# Tuning a minibinder against a rhodanese-like protein

The target is a rhodanese-like domain-containing protein from a Pseudobdellovibrionaceae bacterium.

Target sequence: MTSDFSLREIGGFQFENLIRNRIPFLLFNLGADTKGLFPSYHQGHLERQTIQGSQDEAVIKIREAAAPAEQAIVLLSQDGRSCELVATQLEEAGYTNVYWVKGGMNSLRQEITGG

Starting minibinder: MKSIFSKKEKRKLLREILKKAKSWMEEHGITKDISYEELDELAYFIQEELAEEGFKNEAQVEIYGENIIRELLR

The two are predicted to dock like this:
Amino acid sequence: MTSDFSLREIGGFQFENLIRNRIPFLLFNLGADTKGLFPSYHQGHLERQTIQGSQDEAVIKIREAAAPAEQAIVLLSQDGRSCELVATQLEEAGYTNVYWVKGGMNSLRQEITGG
Amino acid sequence: MKSIFSKKEKRKLLREILKKAKSWMEEHGITKDISYEELDELAYFIQEELAEEGFKNEAQVEIYGENIIRELLR
């Protein structure tokens, strides 16, 4: 395997670490159902890190949140589709630290529940 | 030191850190059958190398550090 690191996709383990360790980031949720993903004390933190919106609202809403250019932004959709398009739009808007959950909430919930 | 890297620059730096971490493991006799204590030491080494190269954002360091560790232990 080549050493071609994914710079844009994250998996469930990385996502869990961000939440469990209180590492600052913004989640932009493209309509995924995030209820019950973590125990209450972590779920509340997740919810406080989350902006809800459609793919055409992402740049506007992240700008309205006054996120600096280097803000870690994680995109989440139900199945992982369209996240690359939104990430590219954010990068074109000047955000340099954008990722998405590979396979979306479907994969993330399966990974977190032991799947 | 540059605080914003292009994608090409990021990949180059991560590959350099991967090589340093491989060398560090070999020097310390650490194999892919790594203990939790050895994994903590490796993670700390990688995080310090990321910081020295200018990766300052906590989420970025966590994400890239895990990518490097998974490559090392694959």

Nothing here was measured in a lab; every structure and every effect on binding is a model's prediction.

## Design 1: E58Q and E66S

The E58Q and E66S mutations are predicted to help. Both sit on the binder's third helix. Position 58 shifts its contact from target I23 to P24, while position 66, which lay against target F13 and Q14, now hydrogen-bonds to Q14. Shedding negative charge beside partly nonpolar surface may be useful, though neither mutation is tested alone. This becomes the running best.

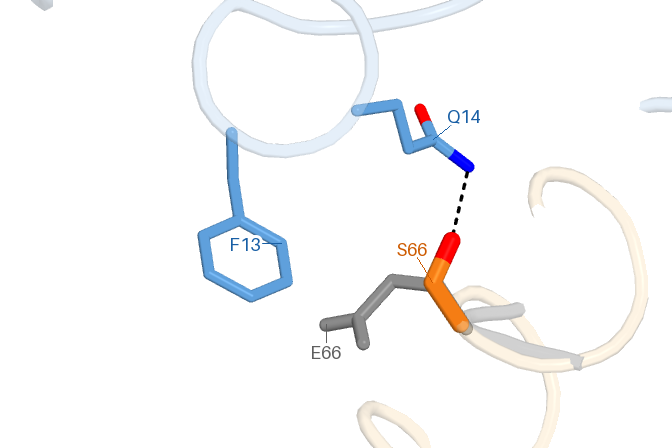
E66S beside target F13 and Q14, with the old side chain in gray, the new one in orange and target residues in blue. Here and below, any dashes link polar atoms that lie close in one sampled model; the text goes by what most predictions agree on, which may be fewer bonds.

## Design 2: E62M and N67H

Relative to the running best, E62M with N67H seems to leave predicted complex formation unaffected. Methionine gives up glutamate's hydrogen bond to target N17, keeps the packing against target N17, L18 and I23, and reaches N21. Histidine preserves asparagine's hydrogen bonds to target Q14 and the S6 backbone. Gains and losses may cancel, and neither mutation is kept.

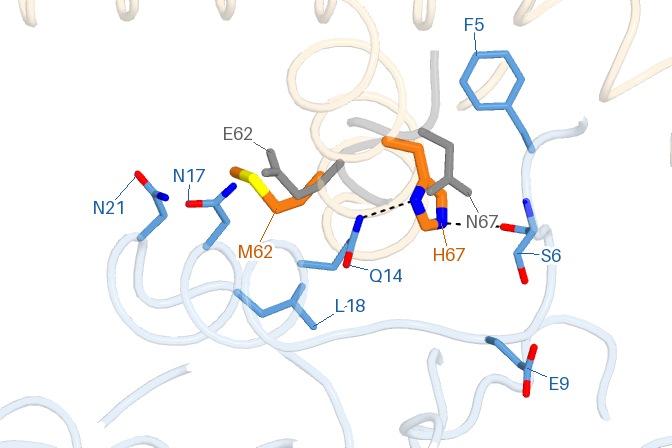
N67H and E62M near target S6, Q14, N17, L18 and N21.

## Design 3: L14K and E71K

The L14K and E71K variant is modelled as a far worse binder than the running best. On the binder's first helix, L14 rests against target F5, whereas lysine touches target L7 instead. Position 71, on the third helix, only grazes the target either way. Replacing a hydrophobic neighbor of the F5 ring with a charge is the likelier problem, and the pair is dropped.

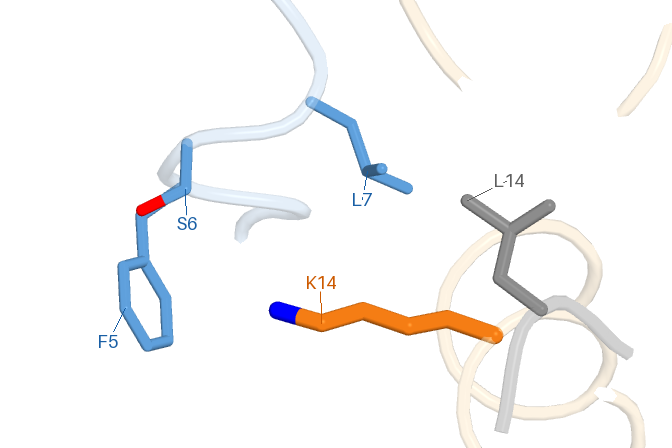
L14K alongside target F5, S6 and L7.

## Design 4: R15V

R15V is predicted to hurt. The first-helix arginine only brushes target S3 and F5, and valine makes no lasting contact. Such light contacts do not explain much, but valine is short and its branching suits helices poorly, either of which could matter. R15 stays.

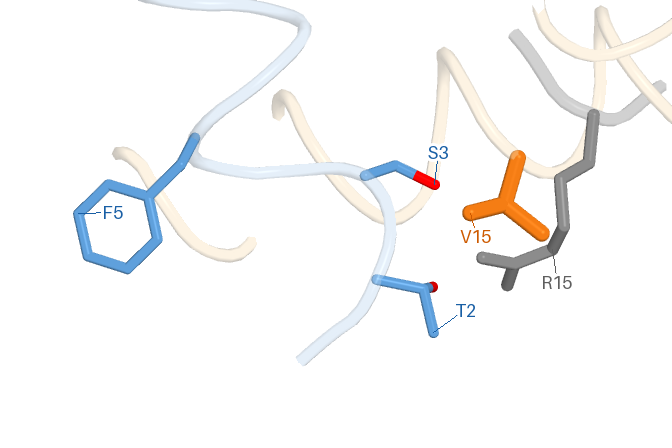
R15V near target T2, S3 and F5.

## Design 5: I68G

Compared with the running best, I68G strongly disfavors complex formation in the model. The third-helix isoleucine sits against target F5, and glycine has no side chain to offer. The first helix suffers too: binder K7 and K10 lose target L7, and R11 loses its hydrogen bond to the target's F5 backbone. I68 appears to help seat this whole target loop, so it stays.

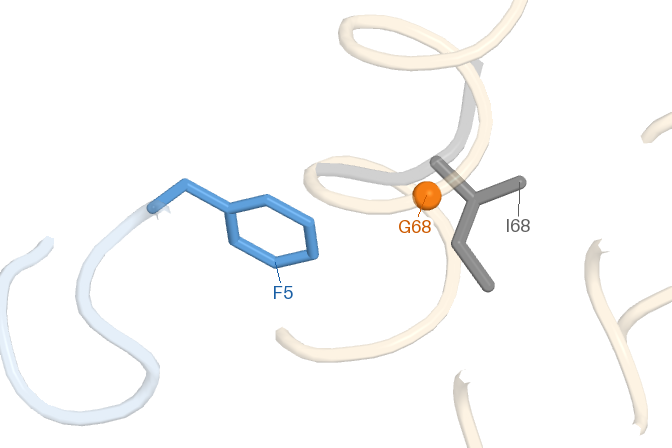
I68G next to target F5.

## Design 6: L18E and R70K

The L18E and R70K variant is a much poorer predicted binder than the running best. Binder L18, another first-helix neighbor of target F5, loses that contact as glutamate. Position 70 moves from skimming target Q14 to lying against F13. The whole binder also shifts, bringing its Y36 and D40 to target R20. Putting a charge beside F5 is a more plausible cause than the conservative lysine swap, but both are discarded.

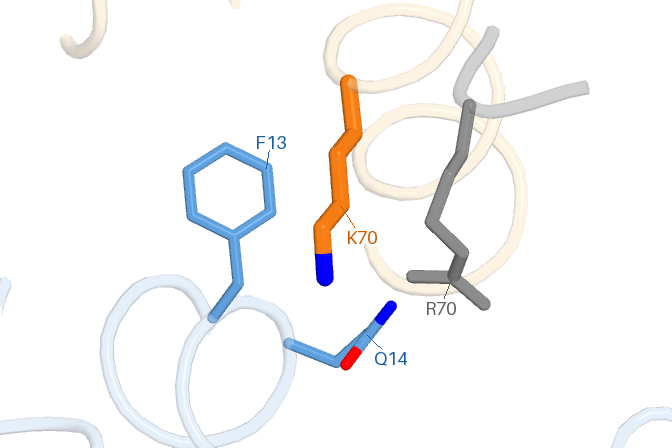
R70K with target F13 and Q14.

## Design 7: N57H and E62D

Together, N57H and E62D are expected to hurt badly. In the loop before the binder's third helix, histidine keeps asparagine's hydrogen bond to target N97 and adds contacts with target A72 and the E70 backbone. The shorter aspartate at 62 keeps target I23 but loses N17 and L18. The histidine may be an awkward fit, or aspartate may hold its charge too near a nonpolar patch. Neither is carried forward.

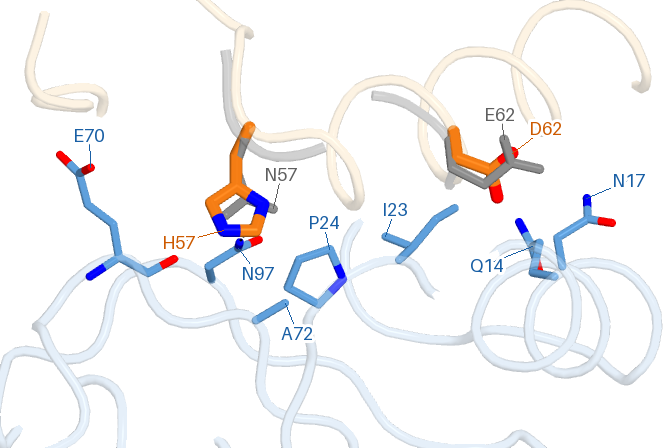
N57H and E62D among target N17, I23, E70, A72 and N97.

## Design 8: R15F and E62S

R15F with E62S leaves predicted complex formation about where the running best has it. Phenylalanine grazes target F5, much as arginine did. Serine loses the hydrogen bond to target N17 and only skims N17, L18 and I23. Unless the phenylalanine is compensating, glutamate's contacts look dispensable, so lost reach alone is a weak explanation for design 7. The running best is unchanged.

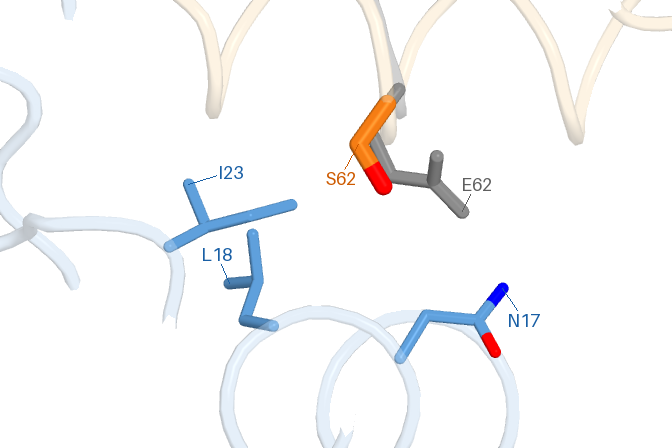
E62S facing target N17, L18 and I23.

## Design 9: I68K

The I68K variant is computed to be a far worse binder than the running best. The model cannot place it reliably, so there are no new contacts to read. Glycine and lysine both fare badly where isoleucine meets target F5, which suggests that this position needs hydrophobic bulk. I68 is retained.

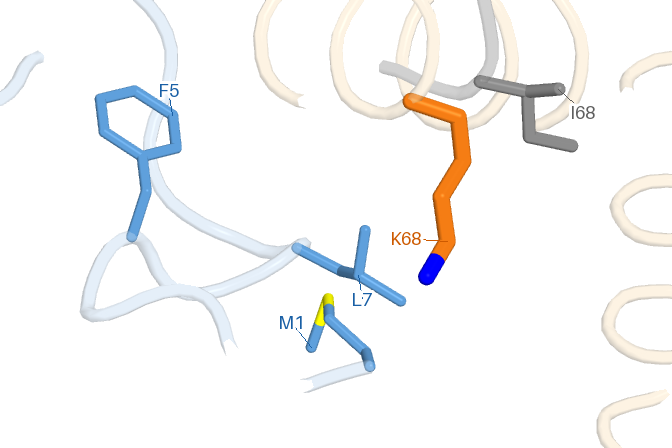
I68K near target M1, F5 and L7.

## Design 10: S3D and I63E

The S3D and I63E mutations are predicted to do serious harm, leaving no dependable binding arrangement. Binder S3 lies in a loop with no regular target contact, while I63, on the third helix, nestles against target I10 and Y99. Burying a carboxylate there would be costly, making I63E the main suspect. Both are dropped.

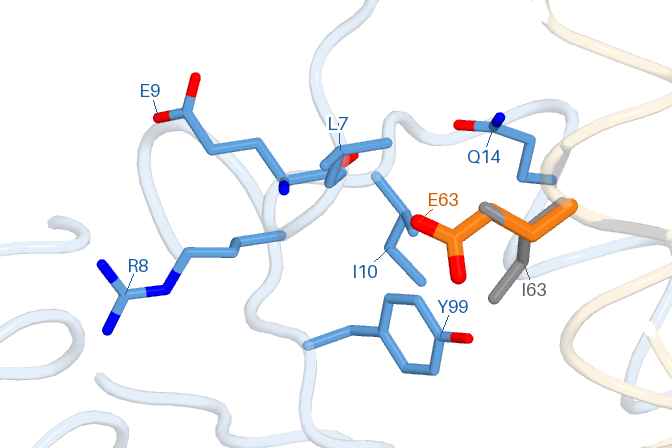
I63E, laid onto the earlier design's pose, near target I10, Q14 and Y99.

## Design 11: S3L and I63H

Relative to the running best, S3L with I63H sharply disfavors predicted complex formation, and again the binder's placement is uncertain. Binder S3 has now been paired with very different substitutes, with the same result. The common thread is losing I63, whose place against target I10 and Y99 probably suits neither a charge nor a polar ring. The pair is set aside.

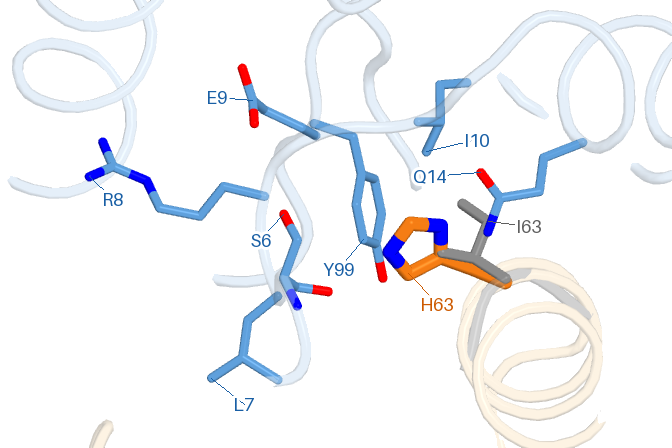
I63H, overlaid on the earlier design's pose, with target I10, Q14 and Y99.

## Design 12: S66E and E71S

The S66E and E71S variant is a worse predicted binder than the running best. Restoring glutamate at 66 trades the hydrogen bond to target Q14 for the original packing against F13 and Q14. Position 71 stays marginal, just reaching target F5. This fits the idea that serine at 66 helped in design 1, although E71S could contribute. Neither is kept.

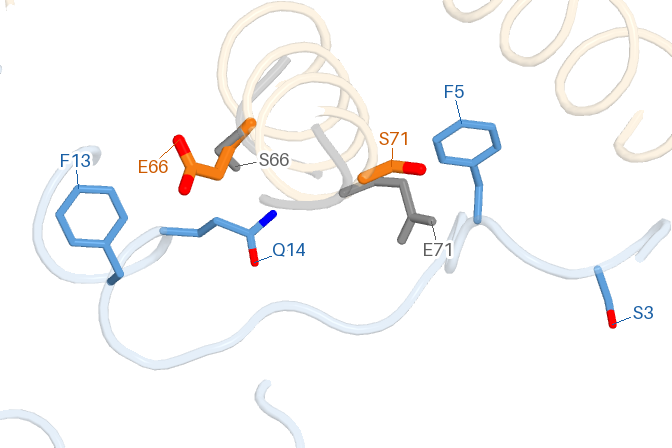
S66E and E71S with target S3, F5, F13 and Q14.

## Design 13: R11Q

R11Q is predicted to help. On the first helix, glutamine keeps arginine's hydrogen bond to the target's F5 backbone and its contact with L7, and also fits against target D4 and F5. Binder K7 moves away from the like-charged target R8, at the price of a salt bridge to target E91. A compact, neutral amide seems to suit this loop, and the design becomes the running best.

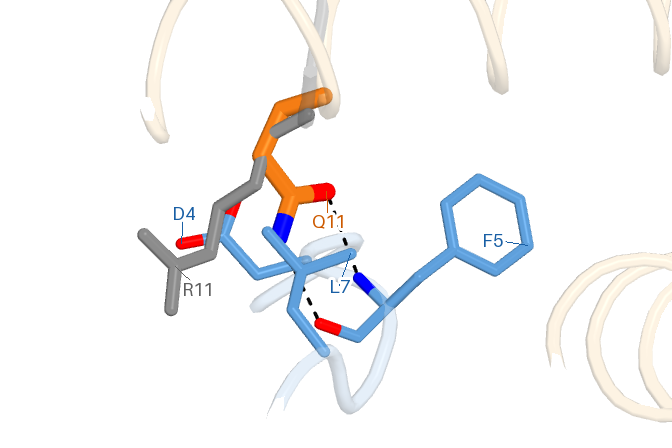
R11Q against target D4, F5 and L7.

## Design 14: E62M and R70E

Compared with the running best, E62M with R70E favors complex formation in the model. Methionine again gives up the hydrogen bond to target N17 and spreads across N17, L18, N21 and I23, a good match for a flexible nonpolar side chain. Where arginine only brushed target Q14, glutamate hydrogen-bonds to it and leans on F13. Binder I63 also picks up target L18, while S66 exchanges its bond to Q14 for packing against F13 and Q14.

E62M brought no net gain alongside N67H, so the credit here belongs to the pair. Both mutations enter the running best.

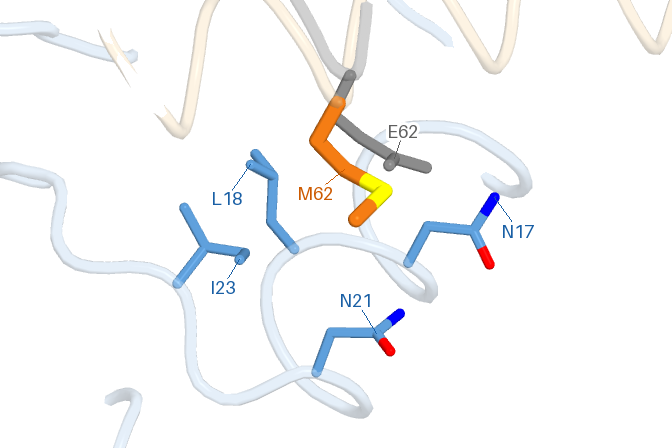
E62M with target N17, L18, N21 and I23.

## Design 15: K7D and A43T

The K7D and A43T variant is predicted to bind about as well as the running best. Aspartate, on the first helix, keeps the contact with target L7 and adds a salt bridge to R8. Position 43, on the second helix, stays clear of the target. Exposed salt bridges often earn little because water competes for both charges, which may apply here. Neither mutation is adopted.

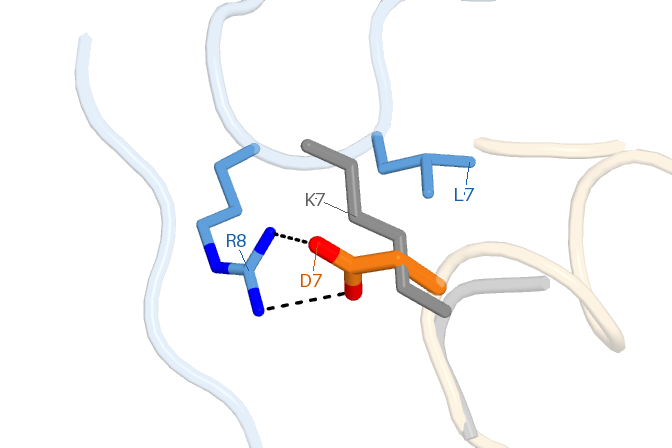
K7D beside target L7 and R8.

## Design 16: L14M

L14M seems to do nothing for predicted binding. Methionine keeps leucine's contact with target F5 and extends to L7. Set beside the lysine of design 3, this suggests that staying hydrophobic matters more than exact shape. L14 remains.

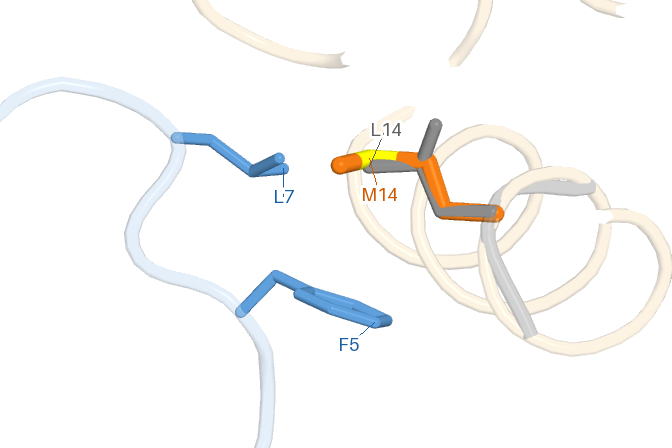
L14M with target F5 and L7.

## Design 17: L14M and E26K

Relative to the running best, L14M with E26K leaves modelled complex formation essentially unchanged. Methionine again meets target F5 and L7. Position 26, farther along the first helix, is off the interface with either charge, which likely explains why the reversal adds nothing. The running best stands.

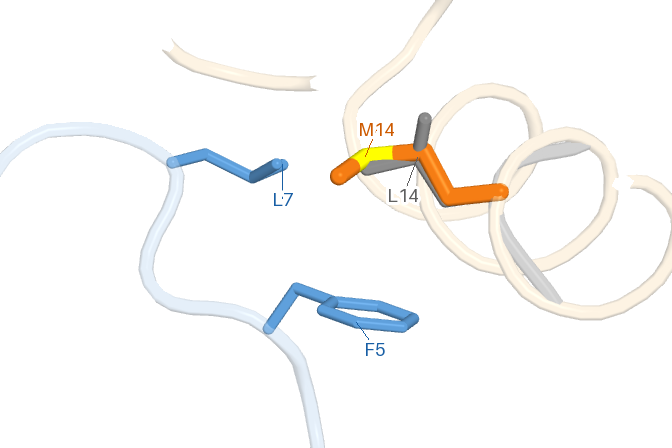
L14M, in the variant that also carries E26K, near target F5 and L7.

## Design 18: Q11R and N67D

The Q11R and N67D variant is expected to be about as good a binder as the running best. Arginine hydrogen-bonds to the target backbone at both F5 and S6, but no longer rests against F5. Aspartate keeps the bond to target Q14 and touches F5, while losing the S6 backbone. Arginine may be covering that loss, which would make glutamine's earlier advantage dependent on its neighbors. Q11 and N67 stay.

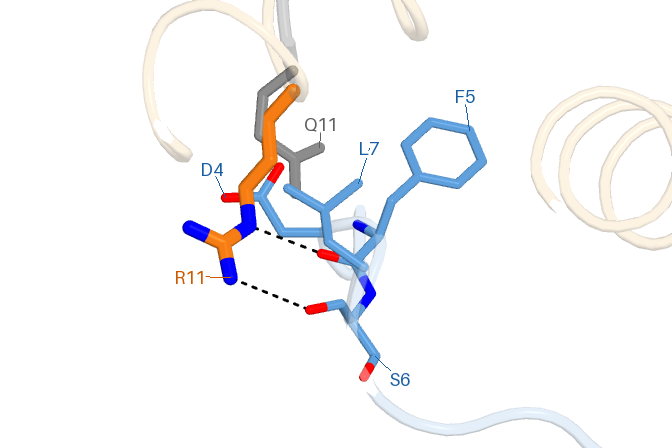
Q11R alongside target D4, F5, S6 and L7.

## Design 19: N57H and S66H

N57H and S66H are predicted to hurt considerably. Histidine at 57 touches target E70 but loses the hydrogen bond to N97. Histidine at 66 still lies against target F13 and Q14 but lacks serine's current bond to N17. Nearby, binder M62, I63 and I69 lose target N21, L18 and F13, respectively, hinting that extra bulk unseats the third helix. N57H also featured in design 7's large drop, but it is never tested alone. Both mutations are dropped.

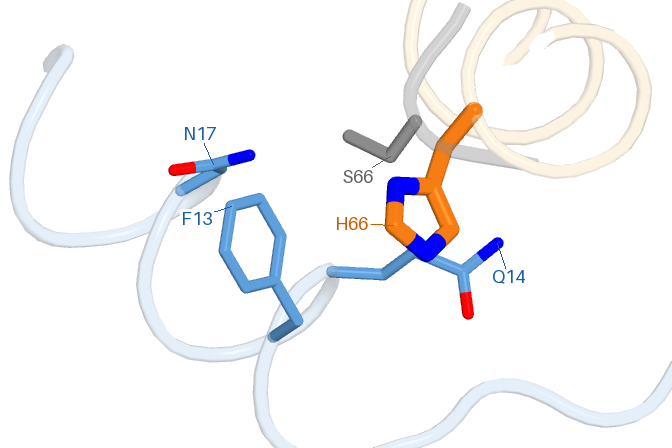
S66H near target F13, Q14 and N17.

## The best design

The overall best is design 14, which carries R11Q, E58Q, E62M, E66S and R70E. It is predicted to bind far better than the starting minibinder, with a confidently modelled interface.

Final sequence: MKSIFSKKEKQKLLREILKKAKSWMEEHGITKDISYEELDELAYFIQEELAEEGFKNQAQVMIYGSNIIEELLR

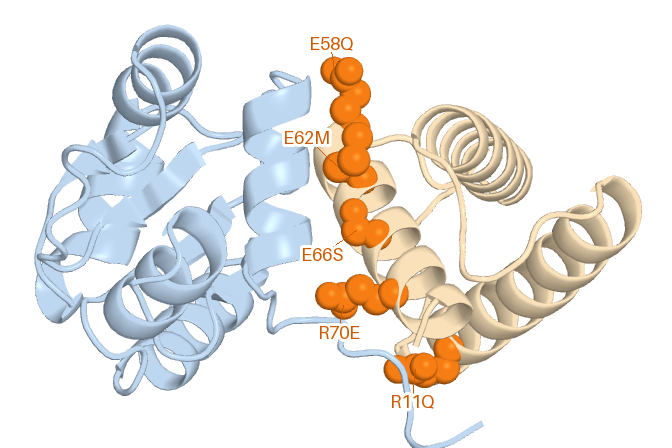
The final complex, with the target in pale blue, the binder in pale orange and side chains that differ from the start as orange spheres.

## What this target wants from a binder

Above all, the predictions favor hydrophobic side chains at two places. Binder L14, L18 and I68 gather around target F5, with methionine an acceptable substitute at 14. Binder I63 fits against target I10, L18 and Y99. Beside it, M62 covers target L18 and I23, although that position looks more forgiving.

Around these anchors, the model favors polar side chains that make hydrogen bonds: binder Q11 to the target's F5 backbone, N57 to N97, a small S66 to N17, N67 to Q14 and the S6 backbone, and E70 to Q14. Binder R15, which forms a salt bridge with target D4 in the final model, is also worth keeping.

The predictions argue against charges at binder positions 14, 18, 63 and 68, glycine at 68, valine at 15, histidine at 57 or 63, aspartate at 62, and larger side chains at 66. Only the warnings at 15 and 68 rest on single mutations; the others are inferred from pairs. Charge reversals at the rim or away from the interface, as at binder positions 7 and 26, bring no predicted gain.